# Swapping side chains on a minibinder for FlgB

The target is the flagellar basal body rod protein FlgB from Clostridia.

Target sequence: MSWIDNNNILLSQKSLDYLWEKQRIISENIANNDTPGYKAKTISFEDQLRSNLEQFSNRPDASKNDIRKAILGSNMKIDVSNEESNRLDGNNVNLDVEEVELNRAQLQYQYQIFQINDQFSRIRAAIGK

Starting binder: PEELREALETLEIIRATAERALARSGGNPALRRRLRRRLSGIAATDEETREKIRRAEEEEERQ

Predicted structure:
Amino acid sequence: MSWIDNNNILLSQKSLDYLWEKQRIISENIANNDTPGYKAKTISFEDQLRSNLEQFSNRPDASKNDIRKAILGSNMKIDVSNEESNRLDGNNVNLDVEEVELNRAQLQYQYQIFQINDQFSRIRAAIGK
Amino acid sequence: PEELREALETLEIIRATAERALARSGGNPALRRRLRRRLSGIAATDEETREKIRRAEEEEERQ
Repeated sequence: MSWIDNNNILLSQKSLDYLWEKQRIISENIANNDTPGYKAKTISFEDQLRSNLEQFSNRPDASKNDIRKAILGSNMKIDVSNEESNRLDGNNVNLDVEEVELNRAQLQYQYQIFQINDQFSRIRAAIGK
Repeated sequence: PEELREALETLEIIRATAERALARSGGNPALRRRLRRRLSGIAATDEETREKIRRAEEEEERQ
């Protein structure tokens, strides 16, 4: 077993890309809170990743390369929300929810950036200094 | 030297991740400084690793 696990690092890279785009999408929703008829956008990644990994859950022989392919094949998806709203202007943005989700995405993004430092420290220790 | 080459592959992924985060860090000078410092450390480690590979390959040629 290798002490250097490229799959975790690759997952971190994908997660950072997702969390960055999530912040942008949520900021767009907030910016359009006053736009009549606007439909909020949503973004997903974890469901596709989970689905791709589940095809290996019944296969005890799943390799590190199989898991790598599942990570690489998992892509974020942006959708337009059809969620109903009580707003009279046809806009379905819920500002309170969007602001909470923005803060959460920002914190998750910061945690992933801290993990870059931890990942580097581990590989530096493995190489030896 | 095969383990050292795997380490170079891992370093490249970490470097690319840090560069993406740096490109996205506008308006956060502390984060930019931290990421630039990390990228410098990655470059130094990459060079040290390549030197170790060169030495190992030279030893194999003597055998």

All structures and binding outcomes here are computed predictions, and none comes from an experiment.

## I14L/A16V

What happens when the binder's first helix takes I14L/A16V? Predicted affinity rises, and this candidate becomes the incumbent, the design on which further swaps are made.

L14 keeps isoleucine's contacts with target I9, Q119 and F120 and also reaches I116, while position 16 only grazes target Q13 before and after. Nearby, Q13 trades its contact with binder R20 for a hydrogen bond to the backbone of binder I13. Leucine branches farther from the backbone and may fit this hydrophobic patch better, though neither swap is tested alone.

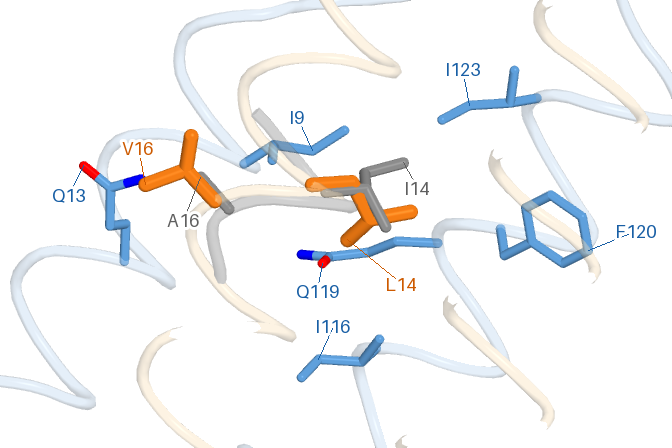
I14L/A16V beside target I9, Q13, I116, Q119 and F120, with old side chains gray, new ones orange and target residues blue. The close-ups each come from a single predicted structure, whose polar contacts are dashed; a bond that most other predictions lack is treated as absent in the text.

## R34K

Does lysine differ from arginine at position 34, on the binder's second helix? Predicted affinity stays about level, so R34 remains. Neither side chain holds a lasting contact with the target, which probably explains the indifference.

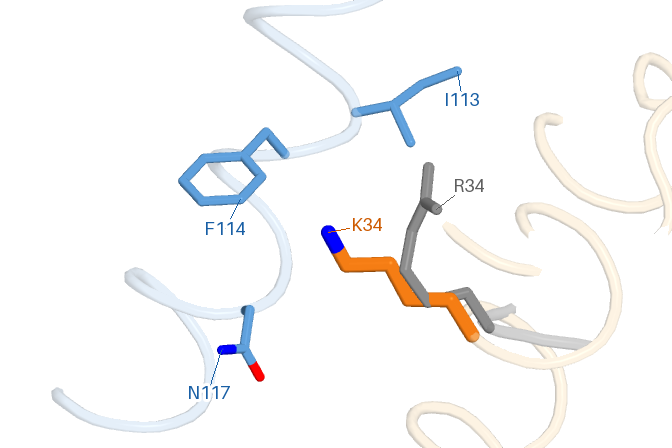
R34K near target I113, F114 and N117.

## T10L/L11I

How does the first helix fare with T10L/L11I? Predicted affinity falls, and the incumbent stands.

L10 has no hydroxyl to continue threonine's hydrogen bond to target N6. It rests against N6 and I123 but lets go of target I4 and I9. Binder I11 keeps target I123 and loses F120. Either swap could account for the decline.

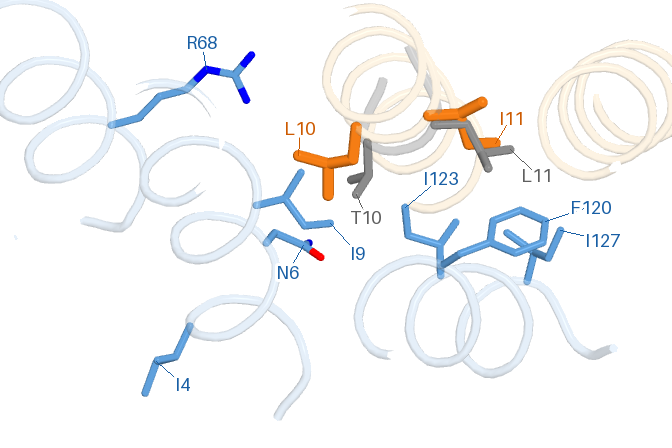
T10L/L11I among target I4, N6, I9, F120 and I123.

## R38L

What comes of replacing a charge on the second helix with a hydrophobic side chain? With R38L, predicted affinity rises, and the swap is carried forward.

R38 hydrogen-bonds to target N117 and lies against F120, whereas L38 packs against both. Binder T45 also gains target R124, although some first-helix contacts lapse. A compact nonpolar group plausibly suits the edge of F120 better than a flexible, charged one that is costly to take out of water.

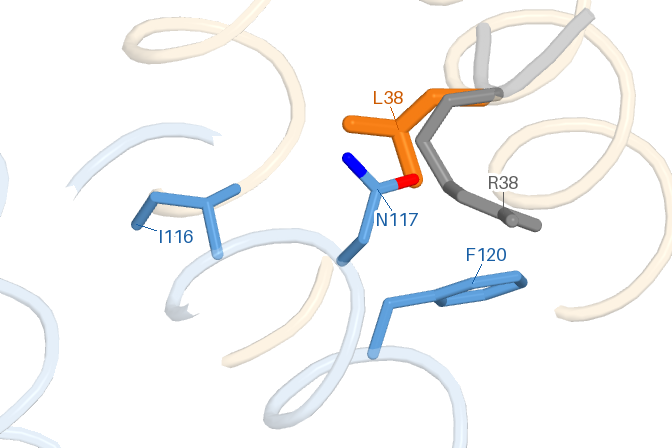
R38L beside target I116, N117 and F120.

## T10G

What if binder position 10 has no side chain at all? Predicted affinity rises with T10G, which joins I14L, A16V and R38L in the incumbent.

Threonine hydrogen-bonds to target N6 and packs against I9 and I123, all of which glycine merely brushes. In exchange, the backbones of binder E6 and I13 hydrogen-bond to target N6 and Q13 respectively, and binder L14 regains target Q119. Glycine usually costs helix stability, but here it may let the helix settle closer to the target.

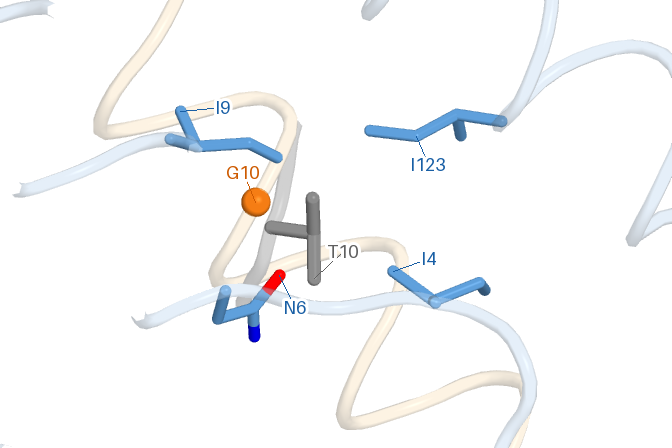
T10G facing target I4, N6, I9 and I123.

## A21Y

How does a large aromatic ring do farther along the first helix? Predicted affinity falls with A21Y, so alanine stays.

A21 sits just within reach of target Y109 and I113. Y21 packs against target L16 and Y109 and hydrogen-bonds to D17 and the backbone of L16 and D17, while binder T45 loses target R124. These mostly richer contacts do not explain the fall, though crowding is one possibility.

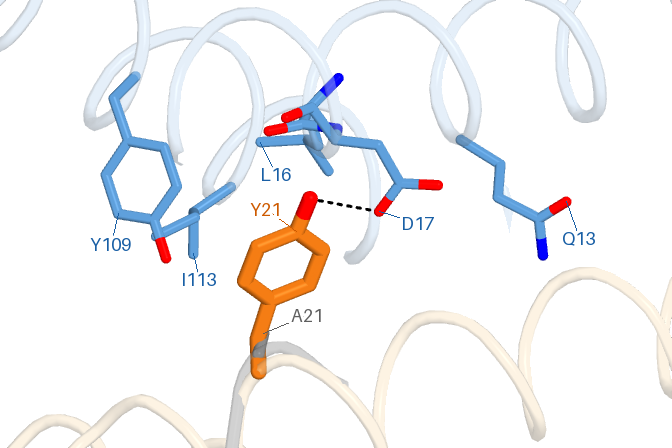
A21Y near target L16, D17, Y109 and I113.

## E3D/G10V

What does a shorter acid at binder position 3 do alongside valine at 10? The candidate's predicted affinity falls, and both swaps are dropped.

D3 gains packing and a hydrogen bond with target W3, and V10 contacts target I4, I9 and I123. However, the binder's backbone hydrogen bonds to target N6 and Q13 disappear. Valine may prop the helix away, although its effect cannot be separated from that of E3D.

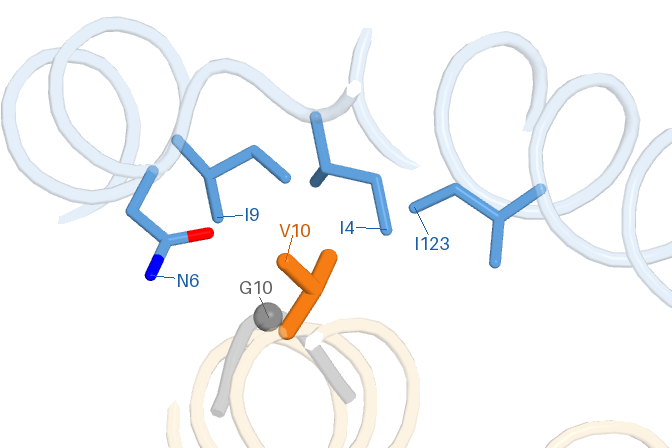
G10V facing target I4, N6, I9 and I123.

## K52V

Does K52V, late in the second helix, make a difference? Predicted affinity hardly moves, and K52 is retained. Lysine hydrogen-bonds to the backbone of target I127, while valine finds no stable partner. That bond seems to be worth little, perhaps because water competes for it at the rim of the interface.

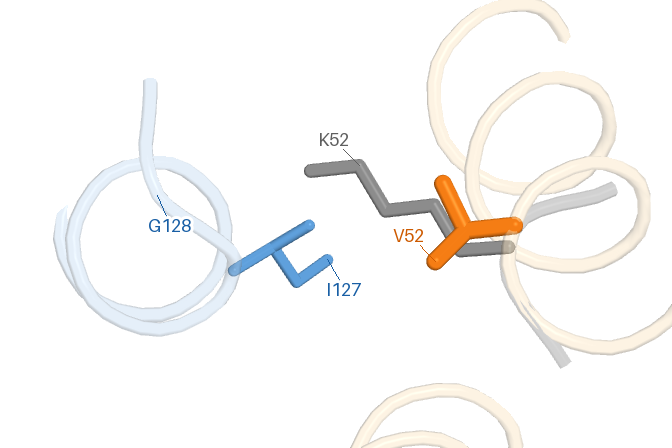
K52V near target I127 and G128.

## L11M

How does flexible methionine compare with leucine at binder position 11? Predicted affinity is about the same, leaving the incumbent in place. M11 holds target I123 but loses F120, so contact with that ring appears dispensable from this position.

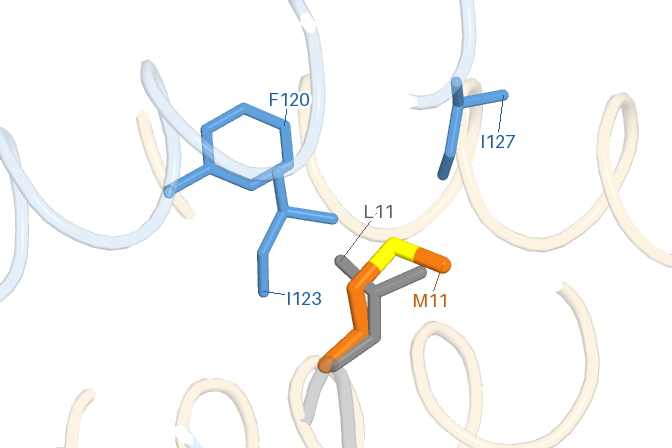
L11M beside target F120, I123 and I127.

## R34W/G41S

What follows when R34W/G41S adds bulk to the second helix? There is no clear change in predicted affinity, and neither swap is kept.

Where R34 skims target F114, W34 covers I113, F114 and N117, and S41 meets target F120 more fully than glycine does. Meanwhile binder L14 loses target I116 and binder T45 loses target R124. Gains and losses may cancel, or the added contacts may simply be worth little.

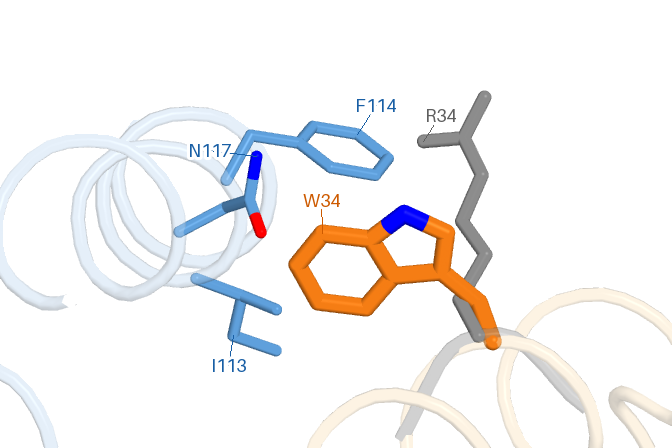
R34W beside target I113, F114 and N117.

## G10I

What does isoleucine do at binder position 10, with nothing else changed? Predicted affinity falls, and glycine keeps its place.

I10 packs against target I4, N6, I9 and I123, yet the backbone hydrogen bonds from binder E6 and I13 vanish, as does the contact of binder L14 with target Q119. These are the interactions that arrive with T10G, which supports the idea that close approach matters more here than side-chain packing.

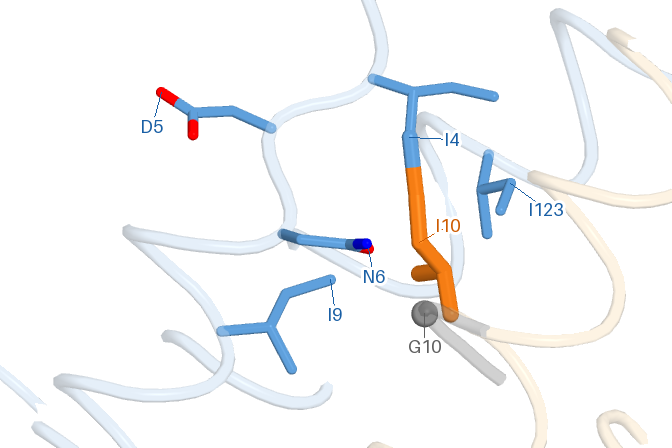
G10I among target I4, N6, I9 and I123.

## I13E/R24Y

How does the first helix respond to gaining an acid and losing a base through I13E/R24Y? Predicted affinity falls steeply, and the candidate is set aside.

E13 still touches target I9, adds N6 and forms a salt bridge with R68, but loses isoleucine's packing and backbone hydrogen bond with target Q13. Y24 stays against target W20 but replaces the salt bridge to D17 with packing and a hydrogen bond. Binder E6 also loses its backbone bond to target N6. A charge beside hydrophobic I9, the missing charge partner for D17, or both could be responsible.

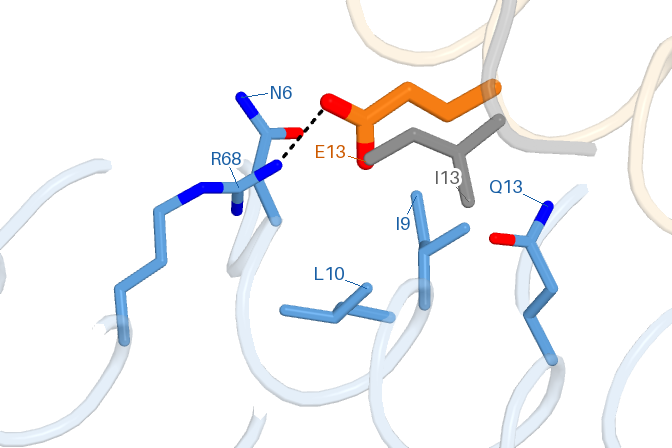
I13E near target N6, I9, Q13 and R68.

## L11M/E48R

What if L11M is paired with a charge reversal on the second helix, E48R? Predicted affinity holds roughly steady, so the incumbent remains.

M11 again gives up target F120. R48 loses glutamate's salt bridge to target K129 and only grazes R124, which binder T45 no longer contacts. The bridge to the target's terminal residue apparently contributes little.

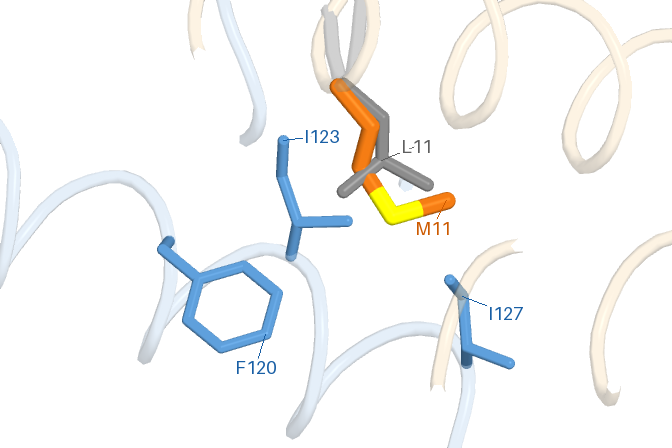
L11M near target F120, I123 and I127.

## E6R/K52R

Do arginines at binder positions 6 and 52 shift the balance? They leave predicted affinity essentially unchanged and are not adopted.

R6 gives up glutamate's salt bridge to target K64, picks up I4 and preserves the backbone hydrogen bond to N6, which needs no particular side chain. R52 bonds to the backbone of target I127 just as lysine does.

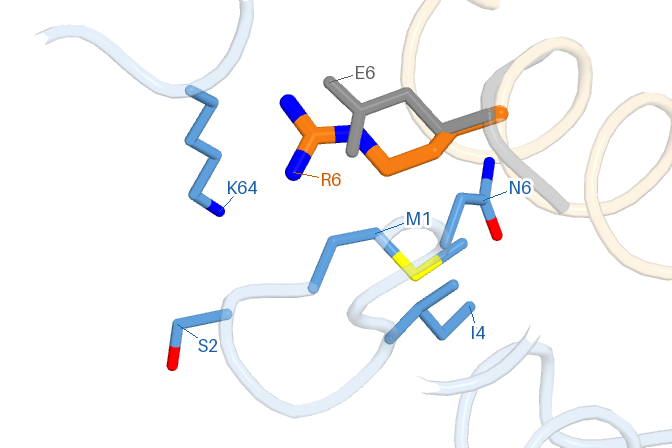
E6R near target S2, I4, N6 and K64.

## E6R/R34W

And when E6R comes with R34W? Predicted affinity is comparable to that of the incumbent, which stays.

R6 keeps the backbone bond to target N6 but now sits near the like charge of target K64. W34 again spreads over target I113, F114 and N117. Repulsion might offset the packing, but each swap also appears in another neutral candidate, so both may matter little.

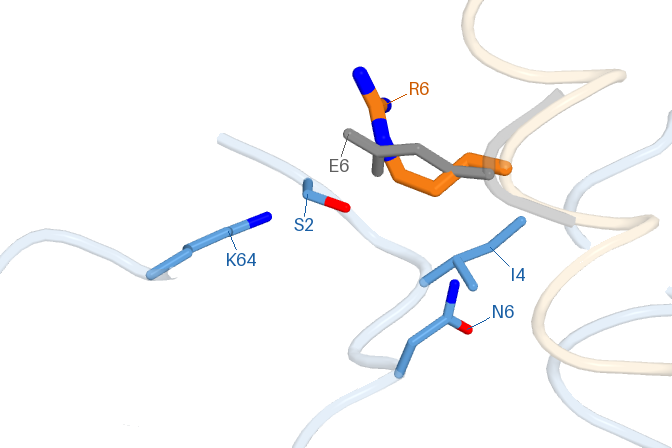
E6R beside target I4, N6 and K64.

## I13V

What is the effect of trimming binder I13 to valine? Predicted affinity scarcely changes, and I13 stays. V13 still packs against target I9 and Q13 and adds L10, although the backbone bond to Q13 is lost. A smaller hydrophobic side chain seems adequate, and that bond alone does not look essential.

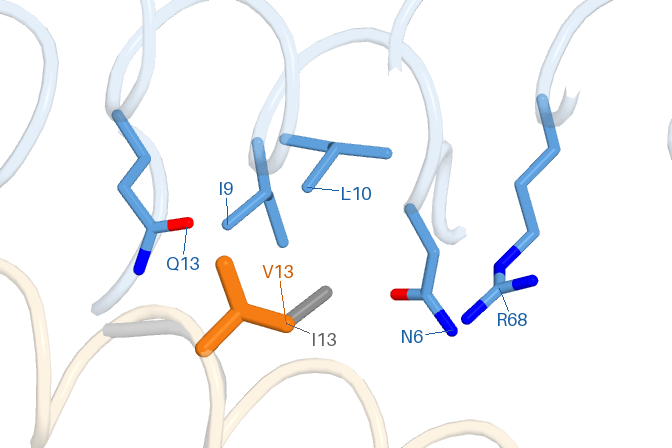
I13V among target I9, L10 and Q13.

## T17S

Does the methyl group of binder T17 matter? With T17S, predicted affinity remains much as it is, and the incumbent is unchanged. Serine loses the packing against target Q13 but keeps the hydrogen bond to it and the contact with I116, which may be all this position needs.

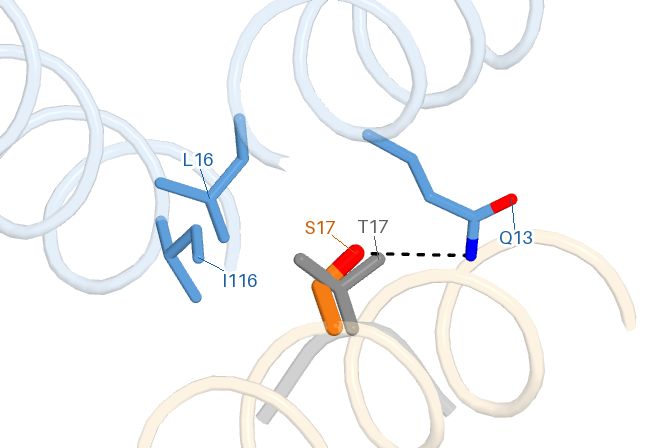
T17S beside target Q13, L16 and I116.

## G10E

How does an acid fare at binder position 10? Under G10E predicted affinity falls, so G10 is kept.

Glutamate reaches target I4, D5, N6 and I9, but the binder's backbone bonds to N6 and Q13 are lost, along with the contact of binder T45 with target R124. The nearby acid D5 may be unwelcome, yet the similar losses with valine and isoleucine point to bulk as the shared cause.

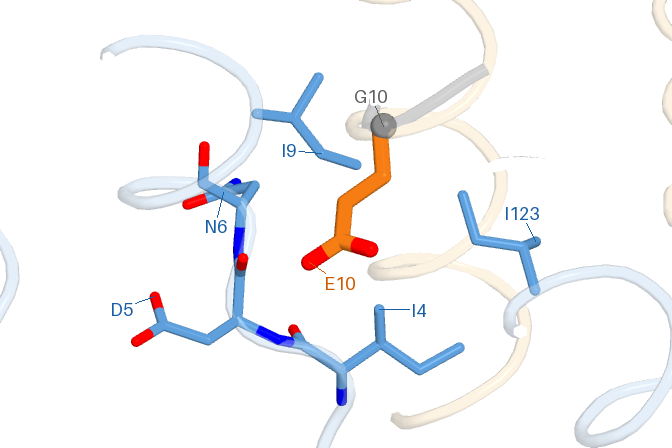
G10E among target I4, D5, N6 and I9.

## E6R/K52I

What results from combining E6R with K52I? Predicted affinity is about level, and neither swap is carried forward. R6 retains the backbone bond to target N6 without the salt bridge to K64, and I52 only brushes target I127 where lysine makes a hydrogen bond. These peripheral polar contacts again look expendable.

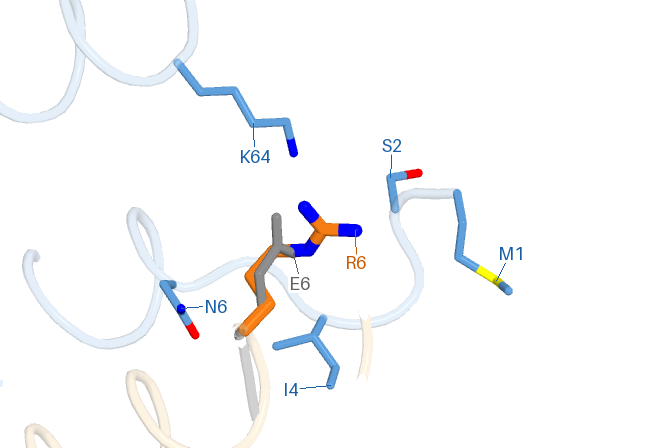
E6R near target M1, I4, N6 and K64.

## I14L/A16V/R38L/T10G

The best design overall carries I14L/A16V/R38L/T10G. Its predicted affinity is far above that of the starting binder, and its interface is modelled with confidence.

Final binder: PEELREALEGLEILRVTAERALARSGGNPALRRRLRRLLSGIAATDEETREKIRRAEEEEERQ

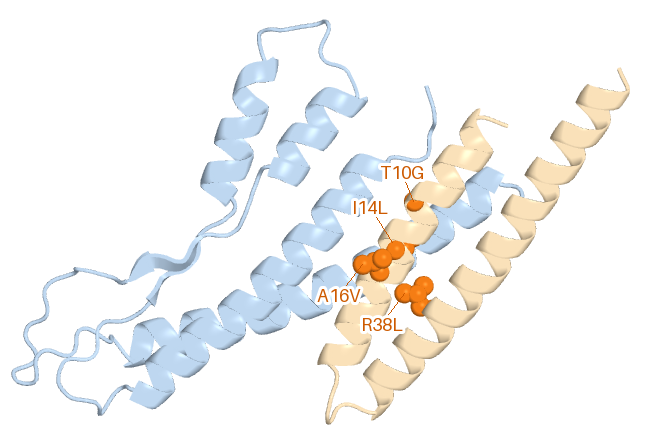
The final complex, with the target pale blue, the binder pale orange and side chains that differ from the start as orange spheres.

## What FlgB wants from a binder

The predictions favor a hydrophobic face against target I9, I116, F120 and I123. Binder L11, I13 and L14 supply it from the first helix, while L38, I42 and T45 gather around target F120 from the second. Leucine is preferred to arginine at 38, methionine is tolerated at 11, and valine is tolerated at 13. Glycine is the favored residue at binder position 10, probably because it lets the helix approach closely.

Along the polar edge, the favored designs keep a small hydroxyl side chain at binder position 17 for target Q13, and arginines at 20 and 24 for target D17, although the arginines' contribution is never isolated. Binder positions 6, 34, 48 and 52 accept the swaps tried with little effect.

The predictions argue against bulk at binder position 10, tyrosine at 21 and, most strongly, the I13E/R24Y pair. On this target they appear to reward a close fit of the helix more than extra contacts from larger side chains.